The target was large ribosomal subunit protein eL20 from Thermoprotei.

Target sequence: MSEAAKVKVFVVEGRMLLSHDKFPEWHKFKVFVTALKEKDALEKVYSDLGSRHKLKRYHIKVQNVREASLDEVTDAHILSILGATRVK

Starting nanobody, numbered sequentially along the chain: EVQLVESGGGVVQPGRSLRLSCAASGFTISDYSMHWVRQAPGKGLEWIGNIRSSGNINYNPSLKSLVTISRDDSTNTLYLQMNSLRAEDTAIYYCARVTPIIGPFGIIYDLEIYWGKGTLVTVSS

Structure prediction before any mutation:
């Protein structure tokens, strides 16, 4: 049997402080990420949101992290993606 | 090659029922999340519902009382049963295979969608 670690999908939810230098406001986030373990998933999300929104770590408050399925990813995104997609 | 071919569309009278089929080839339908979506003339896409690889079925709440989704794994076919059809149900109906796209850093914010050709349903009195 293989002893190799398996990549998992995590969902990370919380709030981030946008426009913190002008009109600060906490905005919800929900990010799906692949990682080997929860700590790695958290670091990836902090890095992504920090880079994307120019945030310091204390501007990002994680409220929930758990394993998720690919079906859950699809359900969360399908309506948004359909709004942007044209068929034919 | 992934292909989805819808059939069963046509002209029907209001109040009647219609069953649409979506024949899949190039993949096993039960391994994927399969969706029904429709587009009325001059309007955007409307999600009808899905059947997950697990067999779980979800519906658009506004359509739940009118539609039933099922899957026949032996024929690799997805079905949409529609009841009590109304003029506003006139649309092109598409089936779709939907999977997440994993980004280069493992962040998932996009979907890969394979669309069928569509089948036209016209509800006319």
């Amino acid at each position: 049997m293989s002893e190799a670690a398996k990549v998992k999908v995590f969902v990370v939810e919380g709030r981030m402080l946008l426009s913190h230098d002008k009109f600060p406001e906490w905005h919800k986030f929900k990010v799906f990420v692949t990682a080997l373990k929860e700590k790695d998933a958290l670091e990836k999300v902090y890095s992504d949101l920090g880079s994307r929104h120019k945030l310091k770590r204390y501007h990002i408050k994680v409220q929930n992290v758990r394993e998720a399925s690919l079906d859950e990813v699809t359900d969360a995104h399908i309506l948004s993606i359909l709004g942007a997609t044209r068929v034919k | 090659e992934v292909q989805l071919v819808e059939s069963g569309g046509g002209v029907v009278q209001p109040g009647r029922s219609l069953r649409l089929s979506c024949a899949a080839s190039g993949f096993t339908i039960s391994d994927y999340s399969m969706h029904w979506v429709r587009q009325a003339p001059g309007k955007g896409l409307e999600w009808i519902g899905n059947i997950r690889s697990s067999g779980n079925i979800n519906y658009n709440p506004s359509l739940k009382s009118l539609v039933t989704i099922s899957r026949d794994d032996s024929t690799n076919t997805l079905y949409l049963q529609m009841n009590s059809l109304r003029a506003e149900d006139t649309a092109i109906y598409y089936c779709a295979r939907v999977t997440p796209i994993i980004g280069p850093f493992g962040i998932i914010y996009d979907l890969e969608i394979y669309w069928g050709k569509g089948t036209l349903v016209t509800v006319s009195s």

All structures and effects on binding were computed, and none was measured.

## Step 1: G106W and Y109S

Against the target, the G106W/Y109S variant was predicted to perform worse than the running best, then the starting design. In the binder's CDR3, G106 had hydrogen-bonded backbone to backbone with target strand residue T34, while Y109 had rested against and hydrogen-bonded to target R52. The variant could not be placed reliably. Crowding at the strand or loss of the tyrosine might have been responsible.

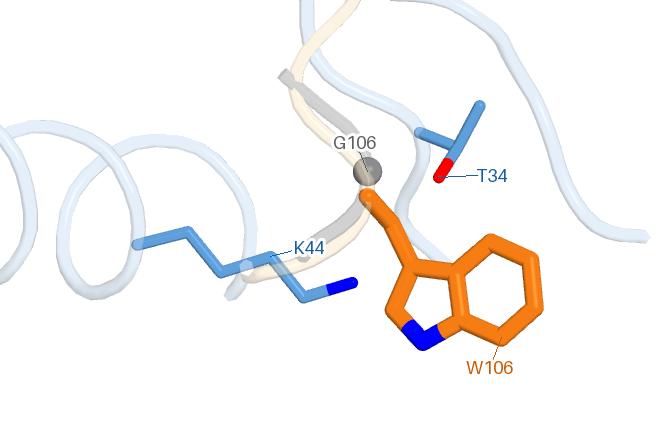
G106W near target T34 and K44, with the old side chain gray, the new one orange and target residues blue. These views use one predicted model apiece and draw its polar contacts as dashes; the text counts only contacts that most of the models share.

## Step 2: R52K and G106H

Compared with the running best, R52K and G106H in the binder produced looser predicted binding. Binder R52, in CDR2, had lain against target D71 and formed a salt bridge with target D75. No dependable complex emerged. Lysine kept the charge but lacked arginine's broad hydrogen-bonding group, and histidine added bulk where glycine had met target T34, so either could have hurt.

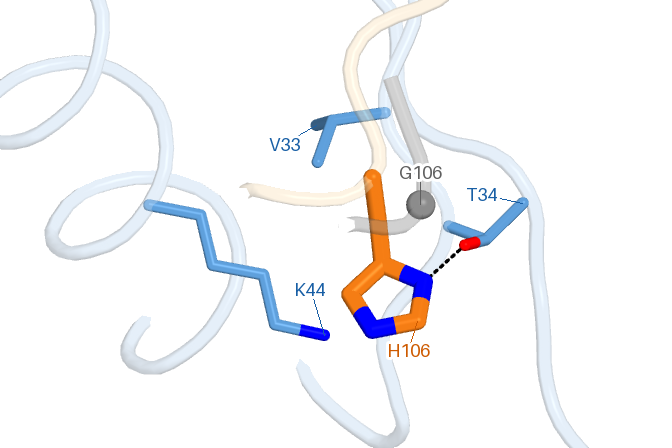
G106H beside target V33, T34 and K44.

## Step 3: G106P and Y109V

G106P with Y109V: a worse predicted binder than the running best. Its placement was uncertain. Proline, with a constrained backbone and no amide hydrogen, plausibly disturbed the pairing with target T34, while valine could not reproduce the tyrosine side chain's reach toward target R52.

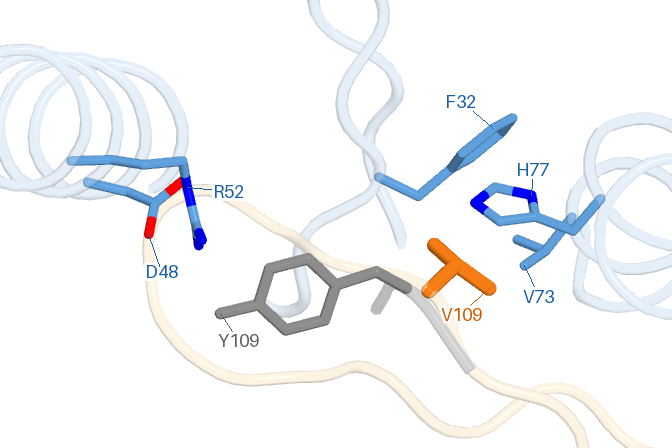
Y109V overlaid on the earlier pose, with target F32, D48, R52, V73 and H77.

## Step 4: P100N and I107E

The P100N/I107E variant lost predicted affinity relative to the running best. In CDR3, P100 had rested on target L70 and V73, and I107 on target V31, V33 and D48. The new contacts could not be trusted, but both replacements brought polar groups to largely nonpolar surfaces, and glutamate may also have been repelled by target D48.

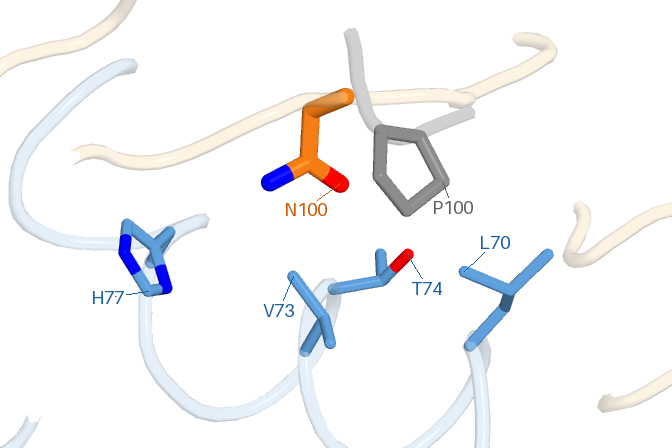
P100N superimposed on the earlier pose, near target L70, V73, T74 and H77.

## Step 5: Y109S and L111V

Y109S with L111V amounted to a predicted downgrade from the running best. Binder L111, in CDR3, had nestled against target helix residues H77, I78 and I81. No reliable arrangement was found. Both side chains became shorter, which may have reduced contact with that helix and with target R52.

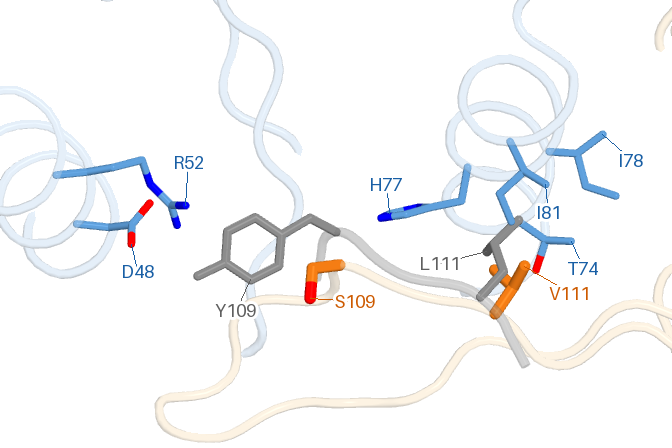
L111V and Y109S with target D48, R52, T74, H77, I78 and I81.

## Step 6: I107L and L111Q

By prediction, I107L and L111Q left the binder holding the target about as tightly as the running best. Binder L107 kept target V33 and D48 but lost V31, while binder Q111 kept target H77 and I81 but lost I78. Elsewhere, binder F105 gained a backbone hydrogen bond with target K44, binder Y109 picked up target V31, and binder V98 lost target I78. Gains and losses appeared to balance, and the starting design remained the running best.

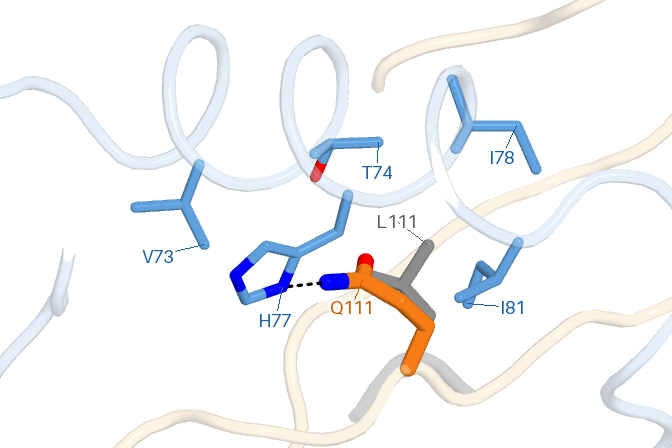
L111Q among target V73, T74, H77, I78 and I81.

## Step 7: G106P and D110N

The G106P/D110N variant performed worse against the modelled target than the running best. Binder D110, in CDR3, had only grazed target I81, whereas G106 had paired with the backbone of target T34. Proline was therefore the likelier cause, although the complex was too uncertain to rule out the lost charge.

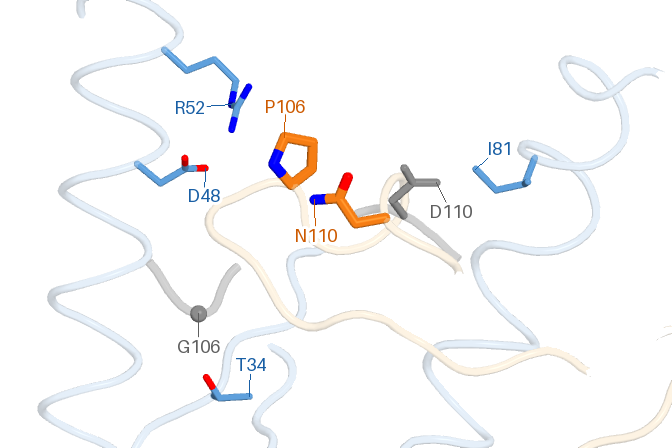
G106P and D110N laid onto the earlier pose, with target T34, D48, R52 and I81.

## Step 8: I57T and F105Q

I57T and F105Q produced tighter computed binding than the running best. Binder position 57, in CDR2, had no lasting target contact before or after. In CDR3, F105 had brushed target V33 and K44, and Q105 did the same while also skimming target S47. Nearby, binder I107 gained contact with target V45. Glutamine may have suited this partly polar edge, but the contacts did not clearly explain the gain. Both replacements were carried forward.

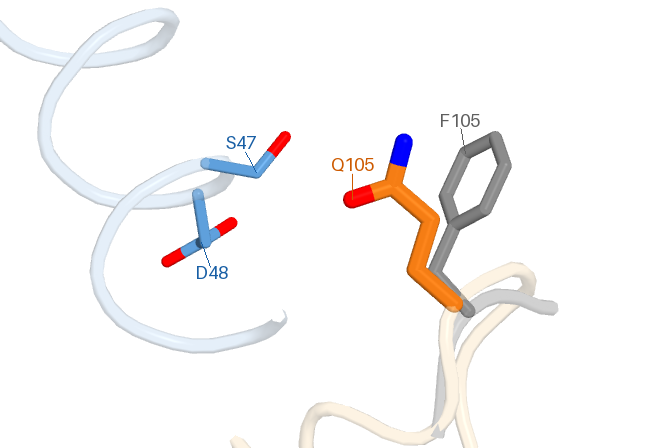
F105Q near target S47 and D48.

## Step 9: S33G and I102V

S33G with I102V: a far worse binder than the running best, as modelled. Binder S33, in CDR1, had only skimmed target D71 and T74, while I102, in CDR3, had leaned on target T34. The variant had no trustworthy placement. A more flexible CDR1 or poorer coverage of T34 was possible, but the old contacts did not account for so large a loss.

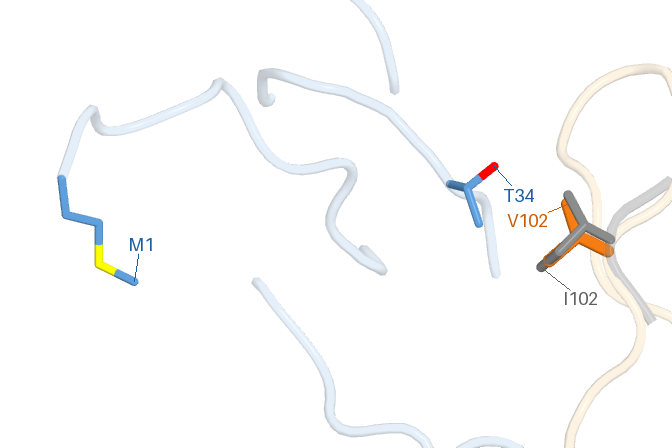
I102V with target M1 and T34.

## Step 10: H35A and I108Y

The H35A/I108Y variant gained predicted affinity over the running best. In CDR3, I108 had contacted target F32 and V73 and paired with the F32 backbone. Y108 kept these interactions, also reached target V9, T34 and L70, and added a backbone hydrogen bond with target H77. The larger ring seemed to fill the space between the target's strands and helices.

In CDR1, A35 gave up the histidine's contact with target I78, which binder N50 picked up. Binder E46 gained a salt bridge with target R86, while binder V37 lost target L82 and binder I107 lost target K44 and V45. Neither replacement could be credited alone, and both were carried forward.

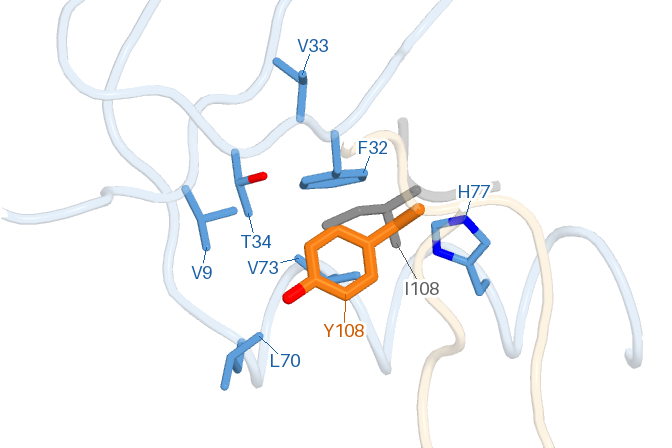
I108Y among target V9, F32, V33, T34, L70, V73 and H77.

## Step 11: P100E and I107V

P100E with I107V was a large downgrade in predicted binding from the running best. Binder P100 had sat against target V73, and binder I107 against target V31, V33 and D48. No credible complex resulted. As in step 4, losing the rigid, nonpolar proline may have unsettled CDR3, though position 107 changed both times and could have shared the blame.

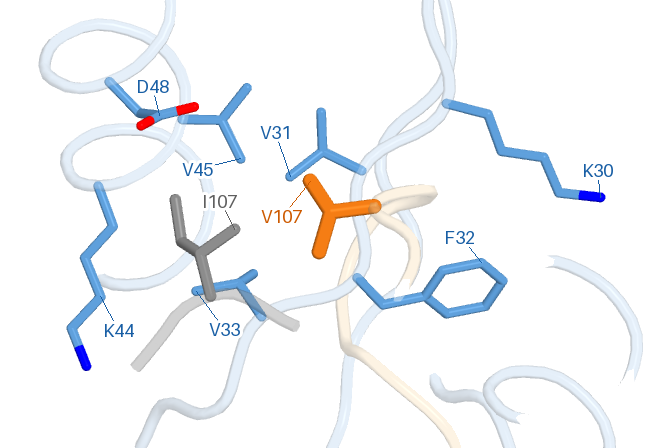
I107V overlaid on the earlier pose, with target K30, V31, F32, V33, K44, V45 and D48.

## Step 12: R52K and I113L

R52K and I113L were predicted to leave the binder holding the target far less tightly than the running best. Binder R52 had still engaged target D71 and D75, whereas I113, in CDR3, had only brushed target L82. The new geometry was unreliable, but a second loss involving lysine suggested that positive charge alone did not satisfy this acidic patch.

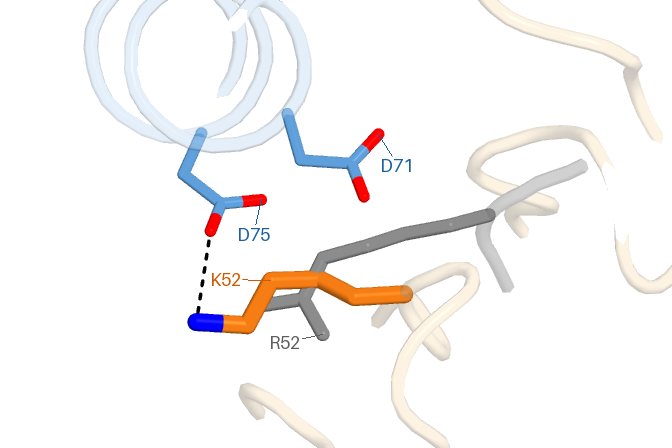
Binder R52K beside target D71 and D75.

## Step 13: N58F and D110Y

Against the target, the N58F/D110Y variant was computed to perform far worse than the running best. Binder N58, in CDR2, had made only glancing contact with target D75, as had binder D110 with target H77 and I81. The variant could not be positioned with certainty. Aromatic rings may have crowded the rim of the interface, but such light contacts left the cause open.

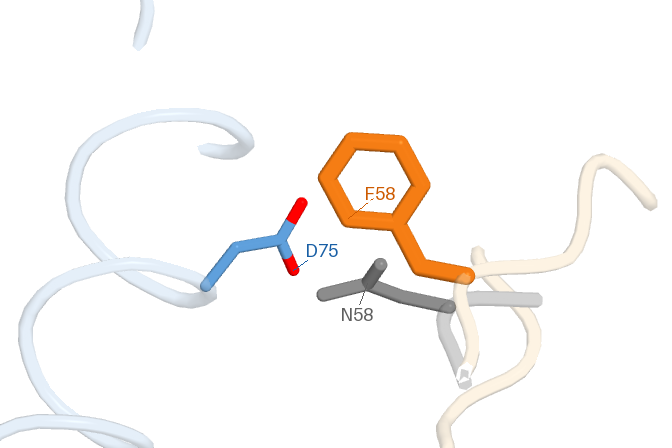
N58F near target D75.

## Step 14: R52K and Q105I

R52K and Q105I produced far looser predicted binding than the running best. The binder again lost the arginine facing target D71 and D75, and isoleucine replaced a glutamine that had lightly met target K44 and D48. No dependable structure emerged. R52K had now fared poorly with three different partners, which implicated it without isolating it.

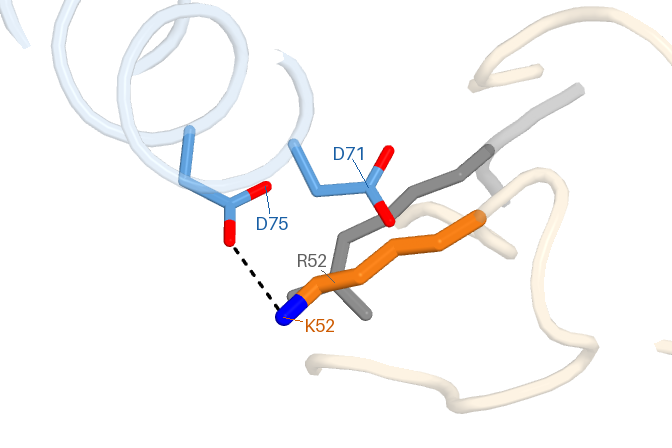
Binder R52K with target D71 and D75.

## Step 15: R52E and Y108F

R52E with Y108F: a far worse predicted binder than the running best. Its binding mode was unresolved. Glutamate reversed the binder's charge opposite target D71 and D75, making repulsion a likely cause. Phenylalanine retained the ring that had lain between target F32 and V73, and any cost of losing the hydroxyl could not be separated out.

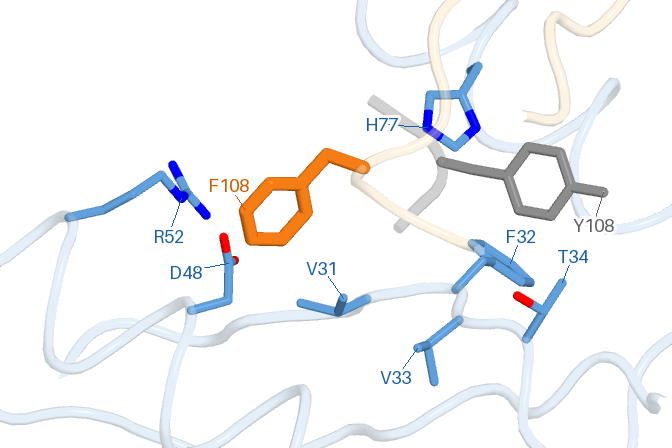
Y108F superimposed on the earlier pose, with target V31, F32, V33, T34, D48, R52 and H77.

## Step 16: S53I and V98L

The S53I/V98L variant gained computed affinity over the running best. In CDR2, S53 had by then held no steady target contact. I53 lay against target D71 and made a backbone hydrogen bond to it, and binder S54 added another. In CDR3, L98 kept target T74 and exchanged target I78 for I81, which binder I113 also contacted. The added nonpolar bulk and closer hold on D71 apparently outweighed two losses: binder E46's salt bridge with target R86 and binder N50's hydrogen bond with target D75. Both replacements were carried forward, with their separate contributions unknown.

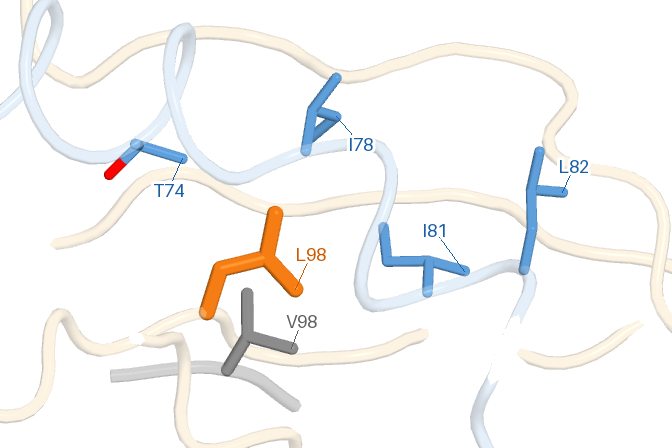
V98L against target T74, I78, I81 and L82.

## Step 17: Y109F and L111F

Y109F with L111F counted as a large predicted downgrade from the running best. Binder Y109 had by then only grazed target H77, while binder L111 had pressed against target T74 and H77. The variant found no convincing placement. A rigid ring at 111 may have fitted the helix less well than leucine or glutamine, although the missing hydroxyl at 109 could also have mattered.

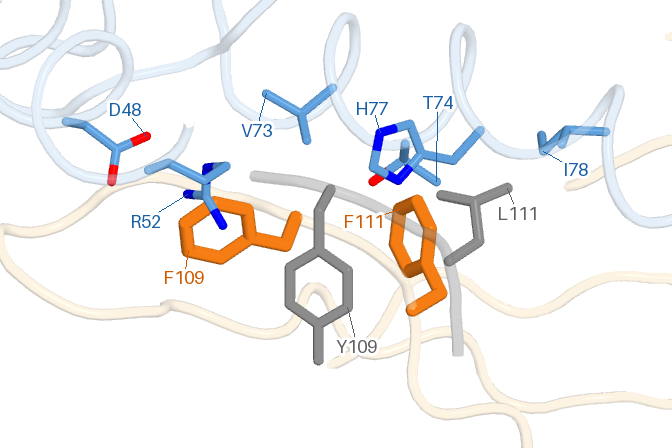
L111F and Y109F laid onto the earlier pose, with target D48, R52, V73, T74, H77 and I78.

## The overall best design

The step 16 variant ranked highest, with predicted binding far better than that of the start. It carried H35A, S53I, I57T, V98L, F105Q and I108Y, and its interface was modelled with confidence.

Final sequence: EVQLVESGGGVVQPGRSLRLSCAASGFTISDYSMAWVRQAPGKGLEWIGNIRISGNTNYNPSLKSLVTISRDDSTNTLYLQMNSLRAEDTAIYYCARLTPIIGPQGIYYDLEIYWGKGTLVTVSS

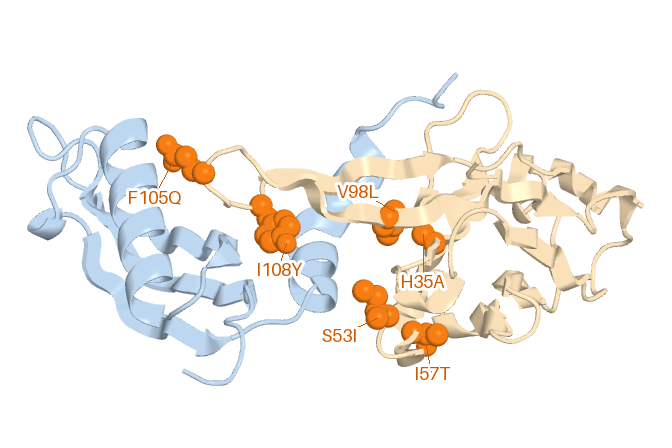
The final complex, with the target pale blue, the binder pale orange and side chains that differ from the start as orange spheres.

## What the predictions favored

The predictions favored a CDR3 that ran along the target's strand, pairing the backbones of binder 106 and 108 with target T34 and F32. The preferred residues were glycine at 106, an aliphatic side chain at 107 and tyrosine at 108, supported by binder P100 against target V73 and binder I102 against target T34.

On the helical face, they favored binder R52 opposite target D71 and D75, with binder I53 and S54 also holding D71. Aliphatic binder residues L98, L111 and I113 together covered target T74, H77 and I81. Glutamine was tolerated at binder 111 alongside I107L, and was retained at the peripheral position 105.

The predictions disfavored variants with lysine or glutamate at binder 52, bulky residues or proline at 106, polar residues at 100, any tested replacement of Y109, aromatic rings at both 58 and 110, or S33G with I102V. Because every replacement came in a pair, the preferences at single positions remained inferences.